Engineer: The target is ferrous iron transporter A from Legionella: MQISELKQGDKVRLVSFGATDMQYRRRLLSLGITCGVEFSVVRMAPLGCPVQIEVRGTFLTLRKDEASQLVLEHL

The starting nanobody is: EVQLVESGGGLVQPGGSLRLSCAASGFTSTISVMGWFRQAPGQEREFVALILRFRDFTDYSDSARGRFTISRDNAKNTVYLQMNSLKPEDTGVYFCAADPFIPVDPDGYWSYWGQGTQVTVSS

Backbone model:
Amino acid sequence: MQISELKQGDKVRLVSFGATDMQYRRRLLSLGITCGVEFSVVRMAPLGCPVQIEVRGTFLTLRKDEASQLVLEHL
Amino acid sequence: EVQLVESGGGLVQPGGSLRLSCAASGFTSTISVMGWFRQAPGQEREFVALILRFRDFTDYSDSARGRFTISRDNAKNTVYLQMNSLKPEDTGVYFCAADPFIPVDPDGYWSYWGQGTQVTVSS
Repeated sequence: MQISELKQGDKVRLVSFGATDMQYRRRLLSLGITCGVEFSVVRMAPLGCPVQIEVRGTFLTLRKDEASQLVLEHL
Repeated sequence: EVQLVESGGGLVQPGGSLRLSCAASGFTSTISVMGWFRQAPGQEREFVALILRFRDFTDYSDSARGRFTISRDNAKNTVYLQMNSLKPEDTGVYFCAADPFIPVDPDGYWSYWGQGTQVTVSS
């Protein structure tokens, strides 16, 4: 599934980075967003951007256009 | 509410150094990240550096990496930007920013901003 399909409260796992831009992927990796990591959707704006998530006590803001290629699965 | 006050700007010759400070006050307990941006005349504001408040993590723009060092003093609610090997293209207004959420792309939205401090690199 794609990040655009997420709703507030969803819990997901990152399956792969897909075609994610290399620089953005490096930022995700440096913040602990690796393949297999689990995270929850804390908040989504009604217009769908940004998406705010929590990963192991860290709170991050994602933009849908930058994160659109991430491959996710529901937990 | 969070207030950010920058200081330490000034005039410096090329190759020189400056240390900027940003003091945070107000309800700072929720702040997870602080950072520095700069804006040259006629240009858009650009990311320079960020530091996480409760983890040993920093990130830099390509233009800052290797020359600038961001650091923090949590007891003073202050972050610093040590700028070395300054060049004329580093001239601009430097802004401190803070947010409760860490933006994965640092050029994204930040909740709190300071008023800025002028840095001028000229011979």

Analyst: Every structure and effect on binding here is a model's prediction, presumably a reasonable guess, but not a measurement.

Engineer: Numbering each chain sequentially, the first binder substitution is p.Ile102Arg, in CDR3. Ile102 rests against target Leu31 and Leu60 and forms backbone hydrogen bonds with target Phe59 and Thr61. How does arginine fare?

Analyst: It comes out far behind the start, with no reliable predicted pose. A charged side chain probably suits those nonpolar leucines poorly.

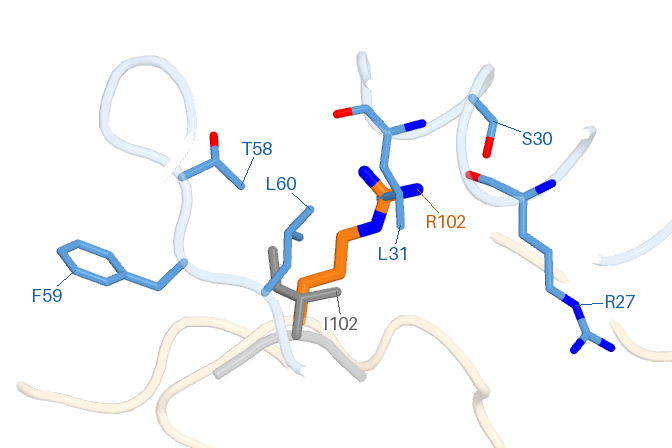
Binder p.Ile102Arg is overlaid on the earlier pose, with the old side chain gray, the new one orange and target residues, including Leu31 and Leu60, blue. Here and below, any dashes link polar atoms that lie close in one sampled model; a bond that most other predictions lack is treated as absent in the text.

Engineer: What about p.Val104Ile in CDR3? Val104 contacts target Tyr24, Leu28, Leu31, Leu60 and Leu62, and its backbone bonds to that of target Thr61.

Analyst: It is predicted to be tolerated, so the start remains the current lead. Ile104 keeps most of that hydrophobic patch but loses target Leu31 and the Thr61 bond. The extra carbon seems to fit without helping.

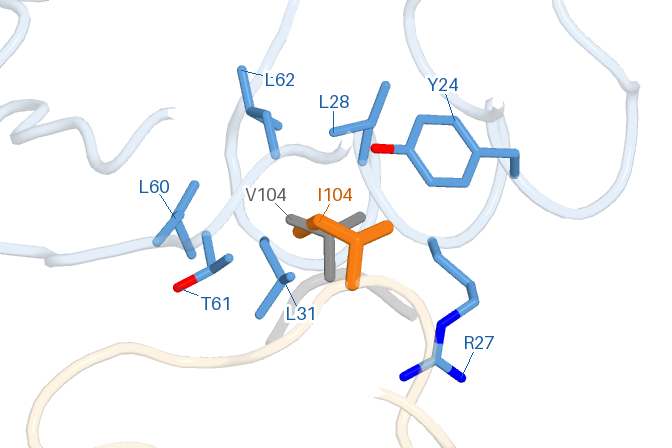
Binder p.Val104Ile is shown among target Tyr24, Leu28, Leu60 and Leu62.

Engineer: And p.Ile102Met, replacing the isoleucine against target Leu31 and Leu60?

Analyst: That candidate comes out ahead in the prediction and becomes the current lead. Met102 keeps the same partners, while binder Arg55 gains packing against target Thr58 and binder Val104 loses target Leu62. A flexible nonpolar chain may settle more easily, though the contacts offer no clear explanation.

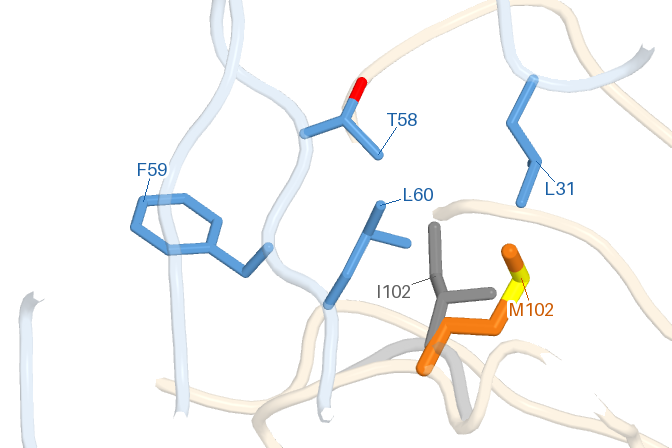
Binder p.Ile102Met appears beside target Leu31 and Leu60.

Engineer: In CDR2, Leu52 only grazes target Thr58. What does p.Leu52Val do?

Analyst: It is predicted to be very damaging, and no dependable pose emerges. So slight a contact doesn't explain that; leucine may support the binder's own loops.

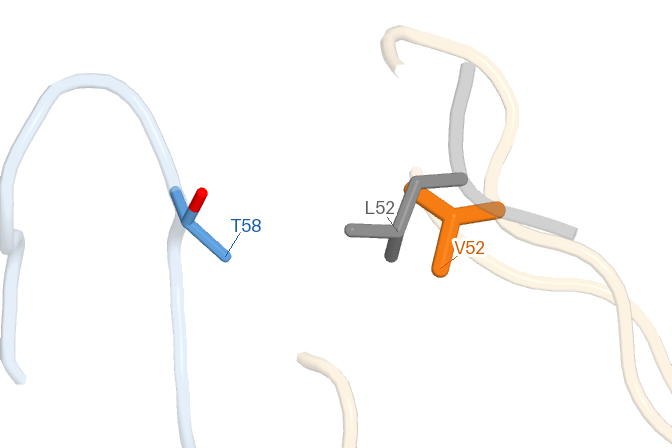
Binder p.Leu52Val is shown near target Thr58.

Engineer: Ser32 in CDR1 lies against target Phe59. How about p.Ser32Tyr?

Analyst: It falls far behind in the prediction, and the binder cannot be placed with confidence. There may be too little room for a ring.

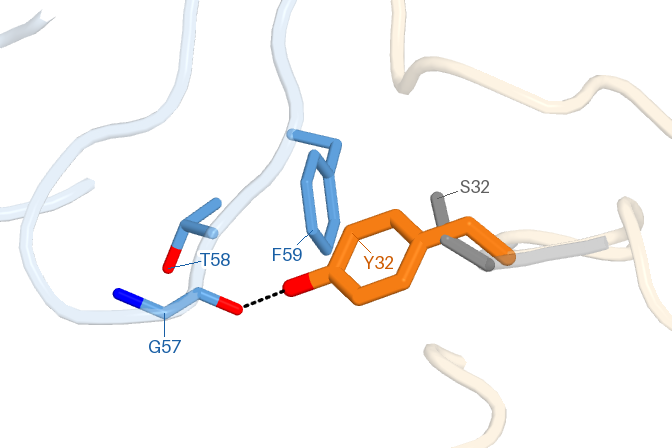
Binder p.Ser32Tyr appears with target Gly57, Thr58 and Phe59.

Engineer: Suppose p.Ser32Asn comes with p.Met102Ile, changing the residues against target Phe59 and against target Leu31 and Leu60, respectively?

Analyst: The pair comes out behind. Asn32 only brushes target Phe59, while Ile102 keeps methionine's partners. Returning to isoleucine could itself explain the drop, so asparagine's share is unclear.

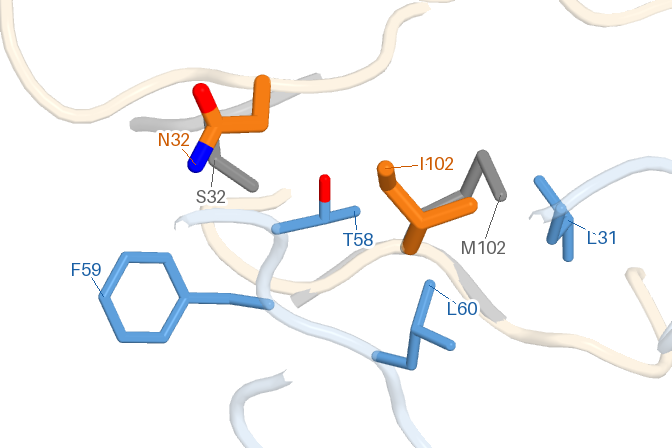
Binder p.Ser32Asn and p.Met102Ile are shown with target Leu31, Phe59 and Leu60.

Engineer: Next is p.Met102Gly with p.Val104Tyr. Met102 covers target Leu31 and Leu60, and Val104 now packs against target Tyr24, Leu28 and Leu60.

Analyst: Together they are predicted to be severely damaging, leaving no trustworthy pose. Glycine removes a nonpolar side chain and tyrosine may crowd the patch; either could be responsible.

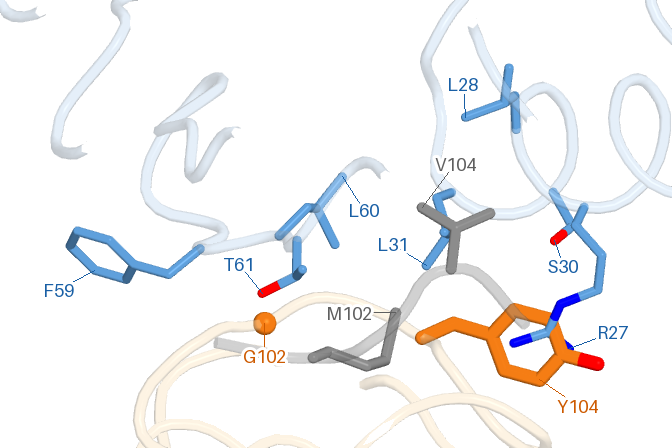
Binder p.Met102Gly and p.Val104Tyr are overlaid on the earlier pose near target Leu28, Leu31 and Leu60.

Engineer: What of p.Arg53Trp with p.Met102Ile? Arg53 in CDR2 has no consistent target partner, while Met102 has those two leucines.

Analyst: This candidate comes out behind in the prediction. Trp53 finds no steady partner either, Ile102 loses target Leu31, and binder Arg55 loses its hydrogen bond to that leucine's backbone. With isoleucine back, the loss cannot be pinned on tryptophan.

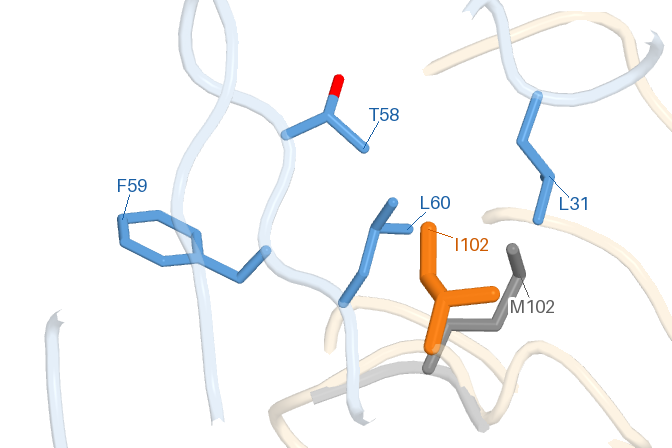
Binder p.Met102Ile is drawn with target Leu31, Thr58 and Leu60.

Engineer: Pro103 in CDR3 lightly touches target Arg27 and Thr61. What happens with p.Pro103Gln?

Analyst: The prediction puts it far behind, without a reliable pose. Proline's rigid ring may hold its neighbors in the shape needed to meet the target.

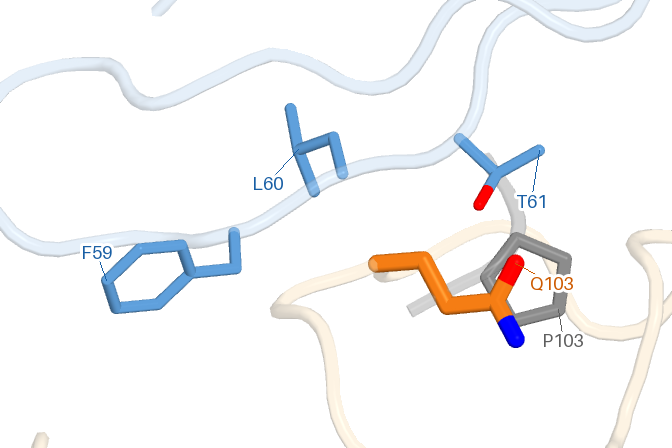
Binder p.Pro103Gln is overlaid on the earlier pose beside target Phe59, Leu60 and Thr61.

Engineer: Consider p.Phe101Asp with p.Pro106His, both in CDR3. Phe101 spans target Val42, Gln52, Phe59, Leu60 and Thr61, and Pro106 leans on target Arg27.

Analyst: That is predicted to be highly damaging, and the pose becomes uncertain. Putting a charge where a broad ring packed is a plausible cause, but the two substitutions aren't separated.

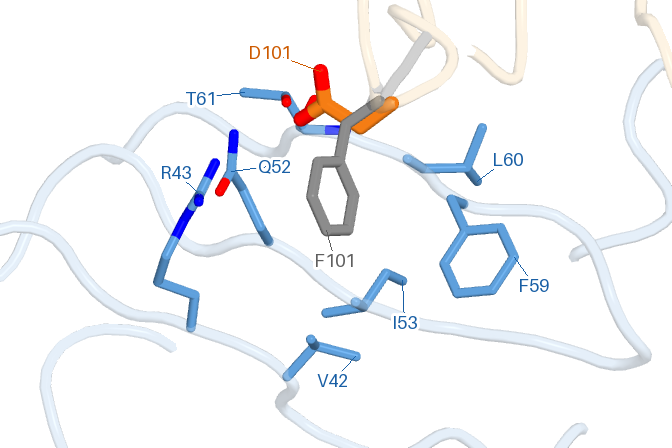
Binder p.Phe101Asp is overlaid on the earlier pose near target Val42, Gln52 and Phe59.

Engineer: How does p.Met102Val do, where methionine meets target Leu31 and Leu60?

Analyst: It comes out about level, so methionine stays. Val102 loses target Leu31 but keeps Leu60 and both backbone bonds, and binder Val104 regains target Leu62. Those shifts may balance.

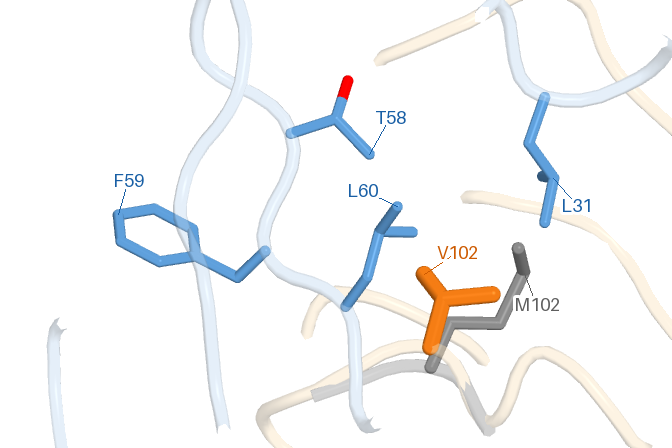
Binder p.Met102Val appears with target Leu31, Phe59 and Leu60.

Engineer: And p.Met102Ile with p.Pro106Trp? The methionine touches the same leucines, and the proline touches target Arg27.

Analyst: The pair is predicted to be tolerated, leaving the current lead in place. Ile102 keeps both leucines, Trp106 reaches target Arg27 and Leu31, and binder Asp105 gains a salt bridge to target Arg63. Since isoleucine alone trails methionine, tryptophan probably makes up the difference.

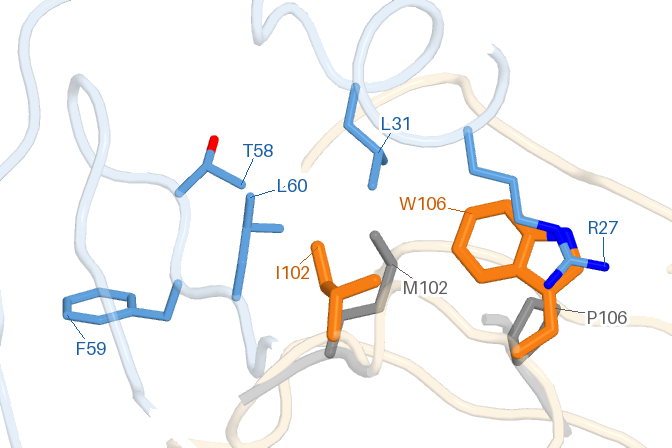
Binder p.Met102Ile and p.Pro106Trp are shown with target Arg27, Leu31 and Leu60.

Engineer: What if p.Met102Ile accompanies p.Phe101Tyr? Besides the leucine contact, that changes the ring lying across the target's strands, including Val42 and Thr61.

Analyst: It comes out behind in the prediction. Tyr101 keeps target Gln52, Phe59 and Leu60 but loses Val42 and Thr61. The hydroxyl may shift the ring, though Ile102 could account for the result alone.

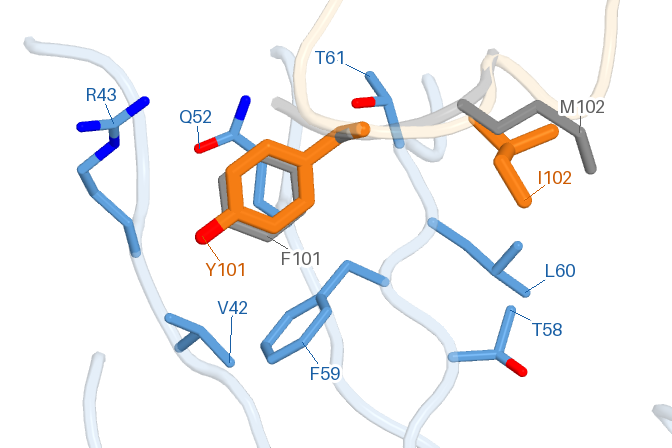
Binder p.Phe101Tyr and p.Met102Ile appear with target Val42, Gln52, Phe59 and Leu60.

Engineer: Now take p.Met102Val with p.Pro106Trp, again replacing the residues on the target's leucines and Arg27.

Analyst: This is predicted to be advantageous, and both substitutions enter the current lead. Val102 holds target Leu60, Trp106 covers target Arg27 and Leu31, and binder Asp105 gains bonds to target Arg27 and Arg63. Valine alone is neutral, so tryptophan likely supplies the gain, perhaps by covering the leucine that valine leaves.

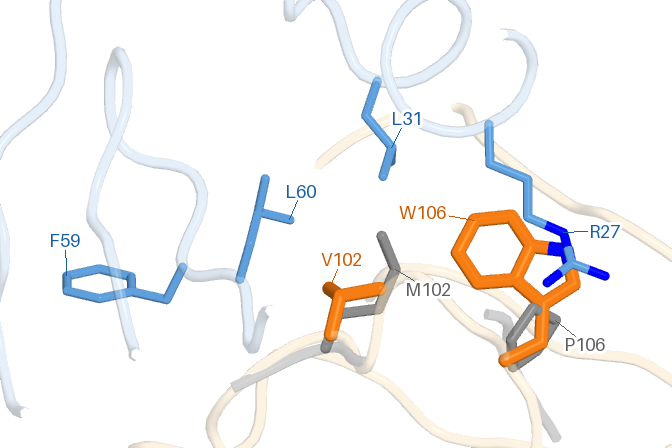
Binder p.Met102Val and p.Pro106Trp are drawn with target Arg27, Leu31 and Leu60.

Engineer: Asp105 in CDR3 has that backbone hydrogen bond to target Arg27 and salt bridge to Arg63, but sits near the target's negative Glu66. What about p.Asp105Phe?

Analyst: It comes out roughly even and isn't carried forward. Phe105 lies against target Gln23, Tyr24 and Glu66, while binder Val104 loses target Leu62 and its backbone bond to Thr61. New packing and relief from repulsion may offset the lost bonds.

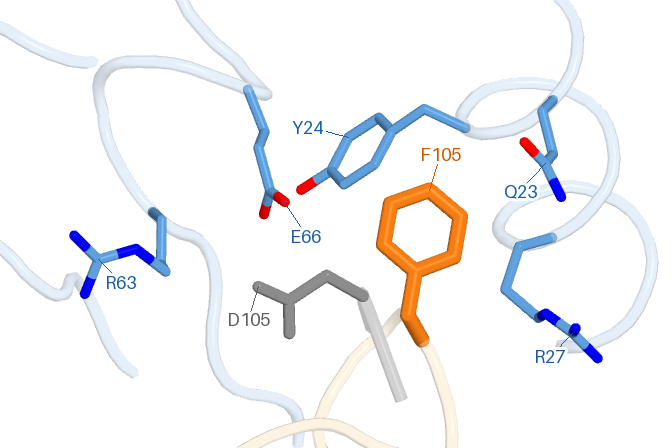
Binder p.Asp105Phe is shown among target Gln23, Tyr24, Arg63 and Glu66.

Engineer: How about p.Asp105Thr with p.Trp106Pro? That replaces the same aspartate near target Arg63 and Glu66, plus the ring on target Arg27 and Leu31.

Analyst: This candidate comes out ahead in the prediction and becomes the current lead. Thr105 hydrogen bonds to target Glu66 and packs against it, Pro106 has no steady contact, and binder Val104 picks up target Leu31. The earlier p.Met102Val candidate differs only in having Asp105, which points to threonine. It probably helps by turning a repulsion into a hydrogen bond.

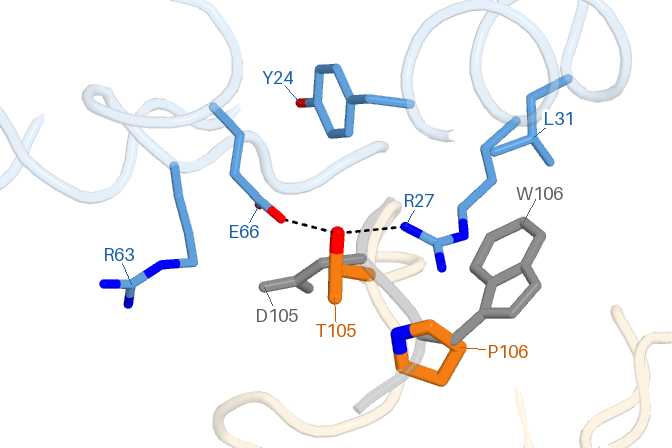
Binder p.Asp105Thr and p.Trp106Pro appear with target Arg27, Leu31, Arg63 and Glu66.

Engineer: What follows from p.Thr105Asn with p.Asp107Arg? Thr105 bonds to target Glu66, while Asp107, also in CDR3, has no stable target contact.

Analyst: They are predicted to be tolerated, and the current lead stands. Asn105 preserves the bond, and Arg107 finds no lasting partner. Another neutral hydrogen bond donor apparently serves at 105.

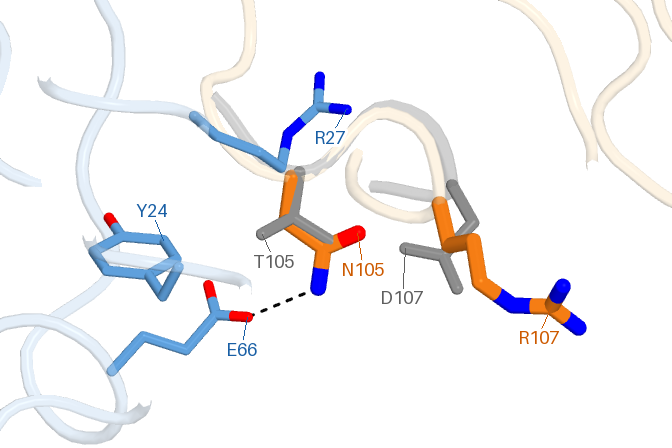
Binder p.Thr105Asn and p.Asp107Arg are shown with target Tyr24, Arg27 and Glu66.

Engineer: And p.Phe101Thr, where the ring now meets target Val42, Gln52, Phe59 and Leu60?

Analyst: It lands far behind in the prediction. Thr101 retains only target Gln52 and Phe59, and is presumably too short to reach the nonpolar Val42 and Leu60.

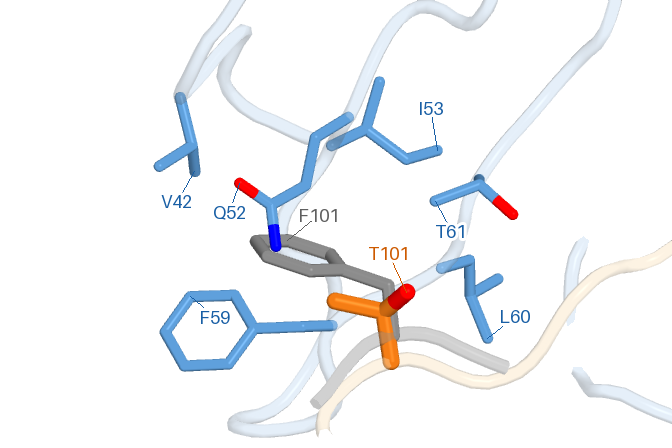
Binder p.Phe101Thr is drawn with target Val42, Gln52, Phe59 and Leu60.

Engineer: What about p.Ser32Asn with p.Val102Ile? Ser32 now just skims target Phe59, and Val102 sits against target Leu60.

Analyst: The pair is predicted to be damaging. Both positions keep their contacts, but binder Arg55 loses its hydrogen bond to the backbone of target Leu31. That may contribute, though neither substitution can be singled out.

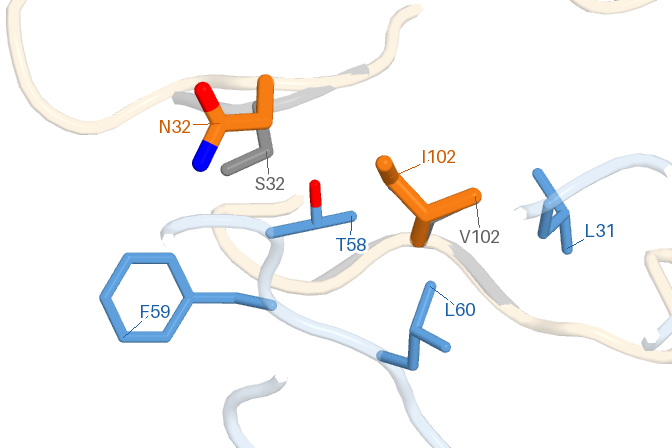
Binder p.Ser32Asn and p.Val102Ile appear with target Leu31, Phe59 and Leu60.

Engineer: Which candidate ranks highest overall?

Analyst: The one carrying p.Ile102Val and p.Asp105Thr relative to the start. It comes out far ahead of the start, with a confidently predicted interface: EVQLVESGGGLVQPGGSLRLSCAASGFTSTISVMGWFRQAPGQEREFVALILRFRDFTDYSDSARGRFTISRDNAKNTVYLQMNSLKPEDTGVYFCAADPFVPVTPDGYWSYWGQGTQVTVSS

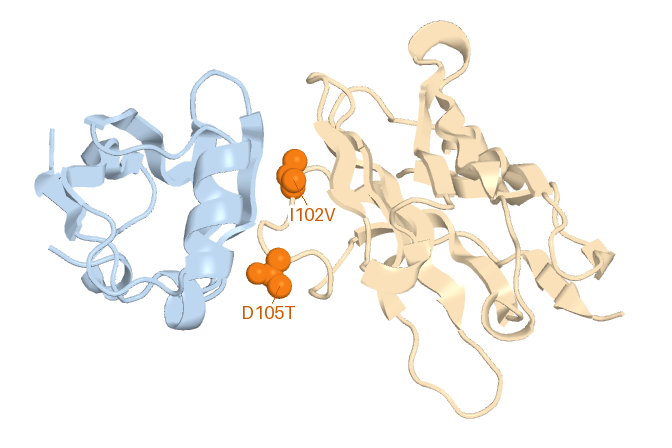
The whole final complex shows the target in pale blue and the binder in pale orange, with side chains that differ from the start as orange spheres.

Engineer: What does this target want from a binder?

Analyst: The predictions favor a CDR3 that pairs its backbone with the target strand at Phe59 and Thr61 and covers the neighboring hydrophobic surface. On the binder, that means phenylalanine at 101, a nonpolar residue such as valine or methionine at 102, and valine or isoleucine at 104. At 105 they favor a neutral hydrogen bond donor facing target Glu66. Tryptophan at 106 helps in some settings but is dispensable. From CDR2, Arg55 hydrogen bonds to target Leu31 and Thr58, and binder Phe57 rests on target Ser30 and Leu31.

They disfavor a small polar residue at binder position 101, arginine at 102 and tyrosine at 32. They also favor keeping binder Leu52 and Pro103, which hardly touch the target but may hold the loops in shape.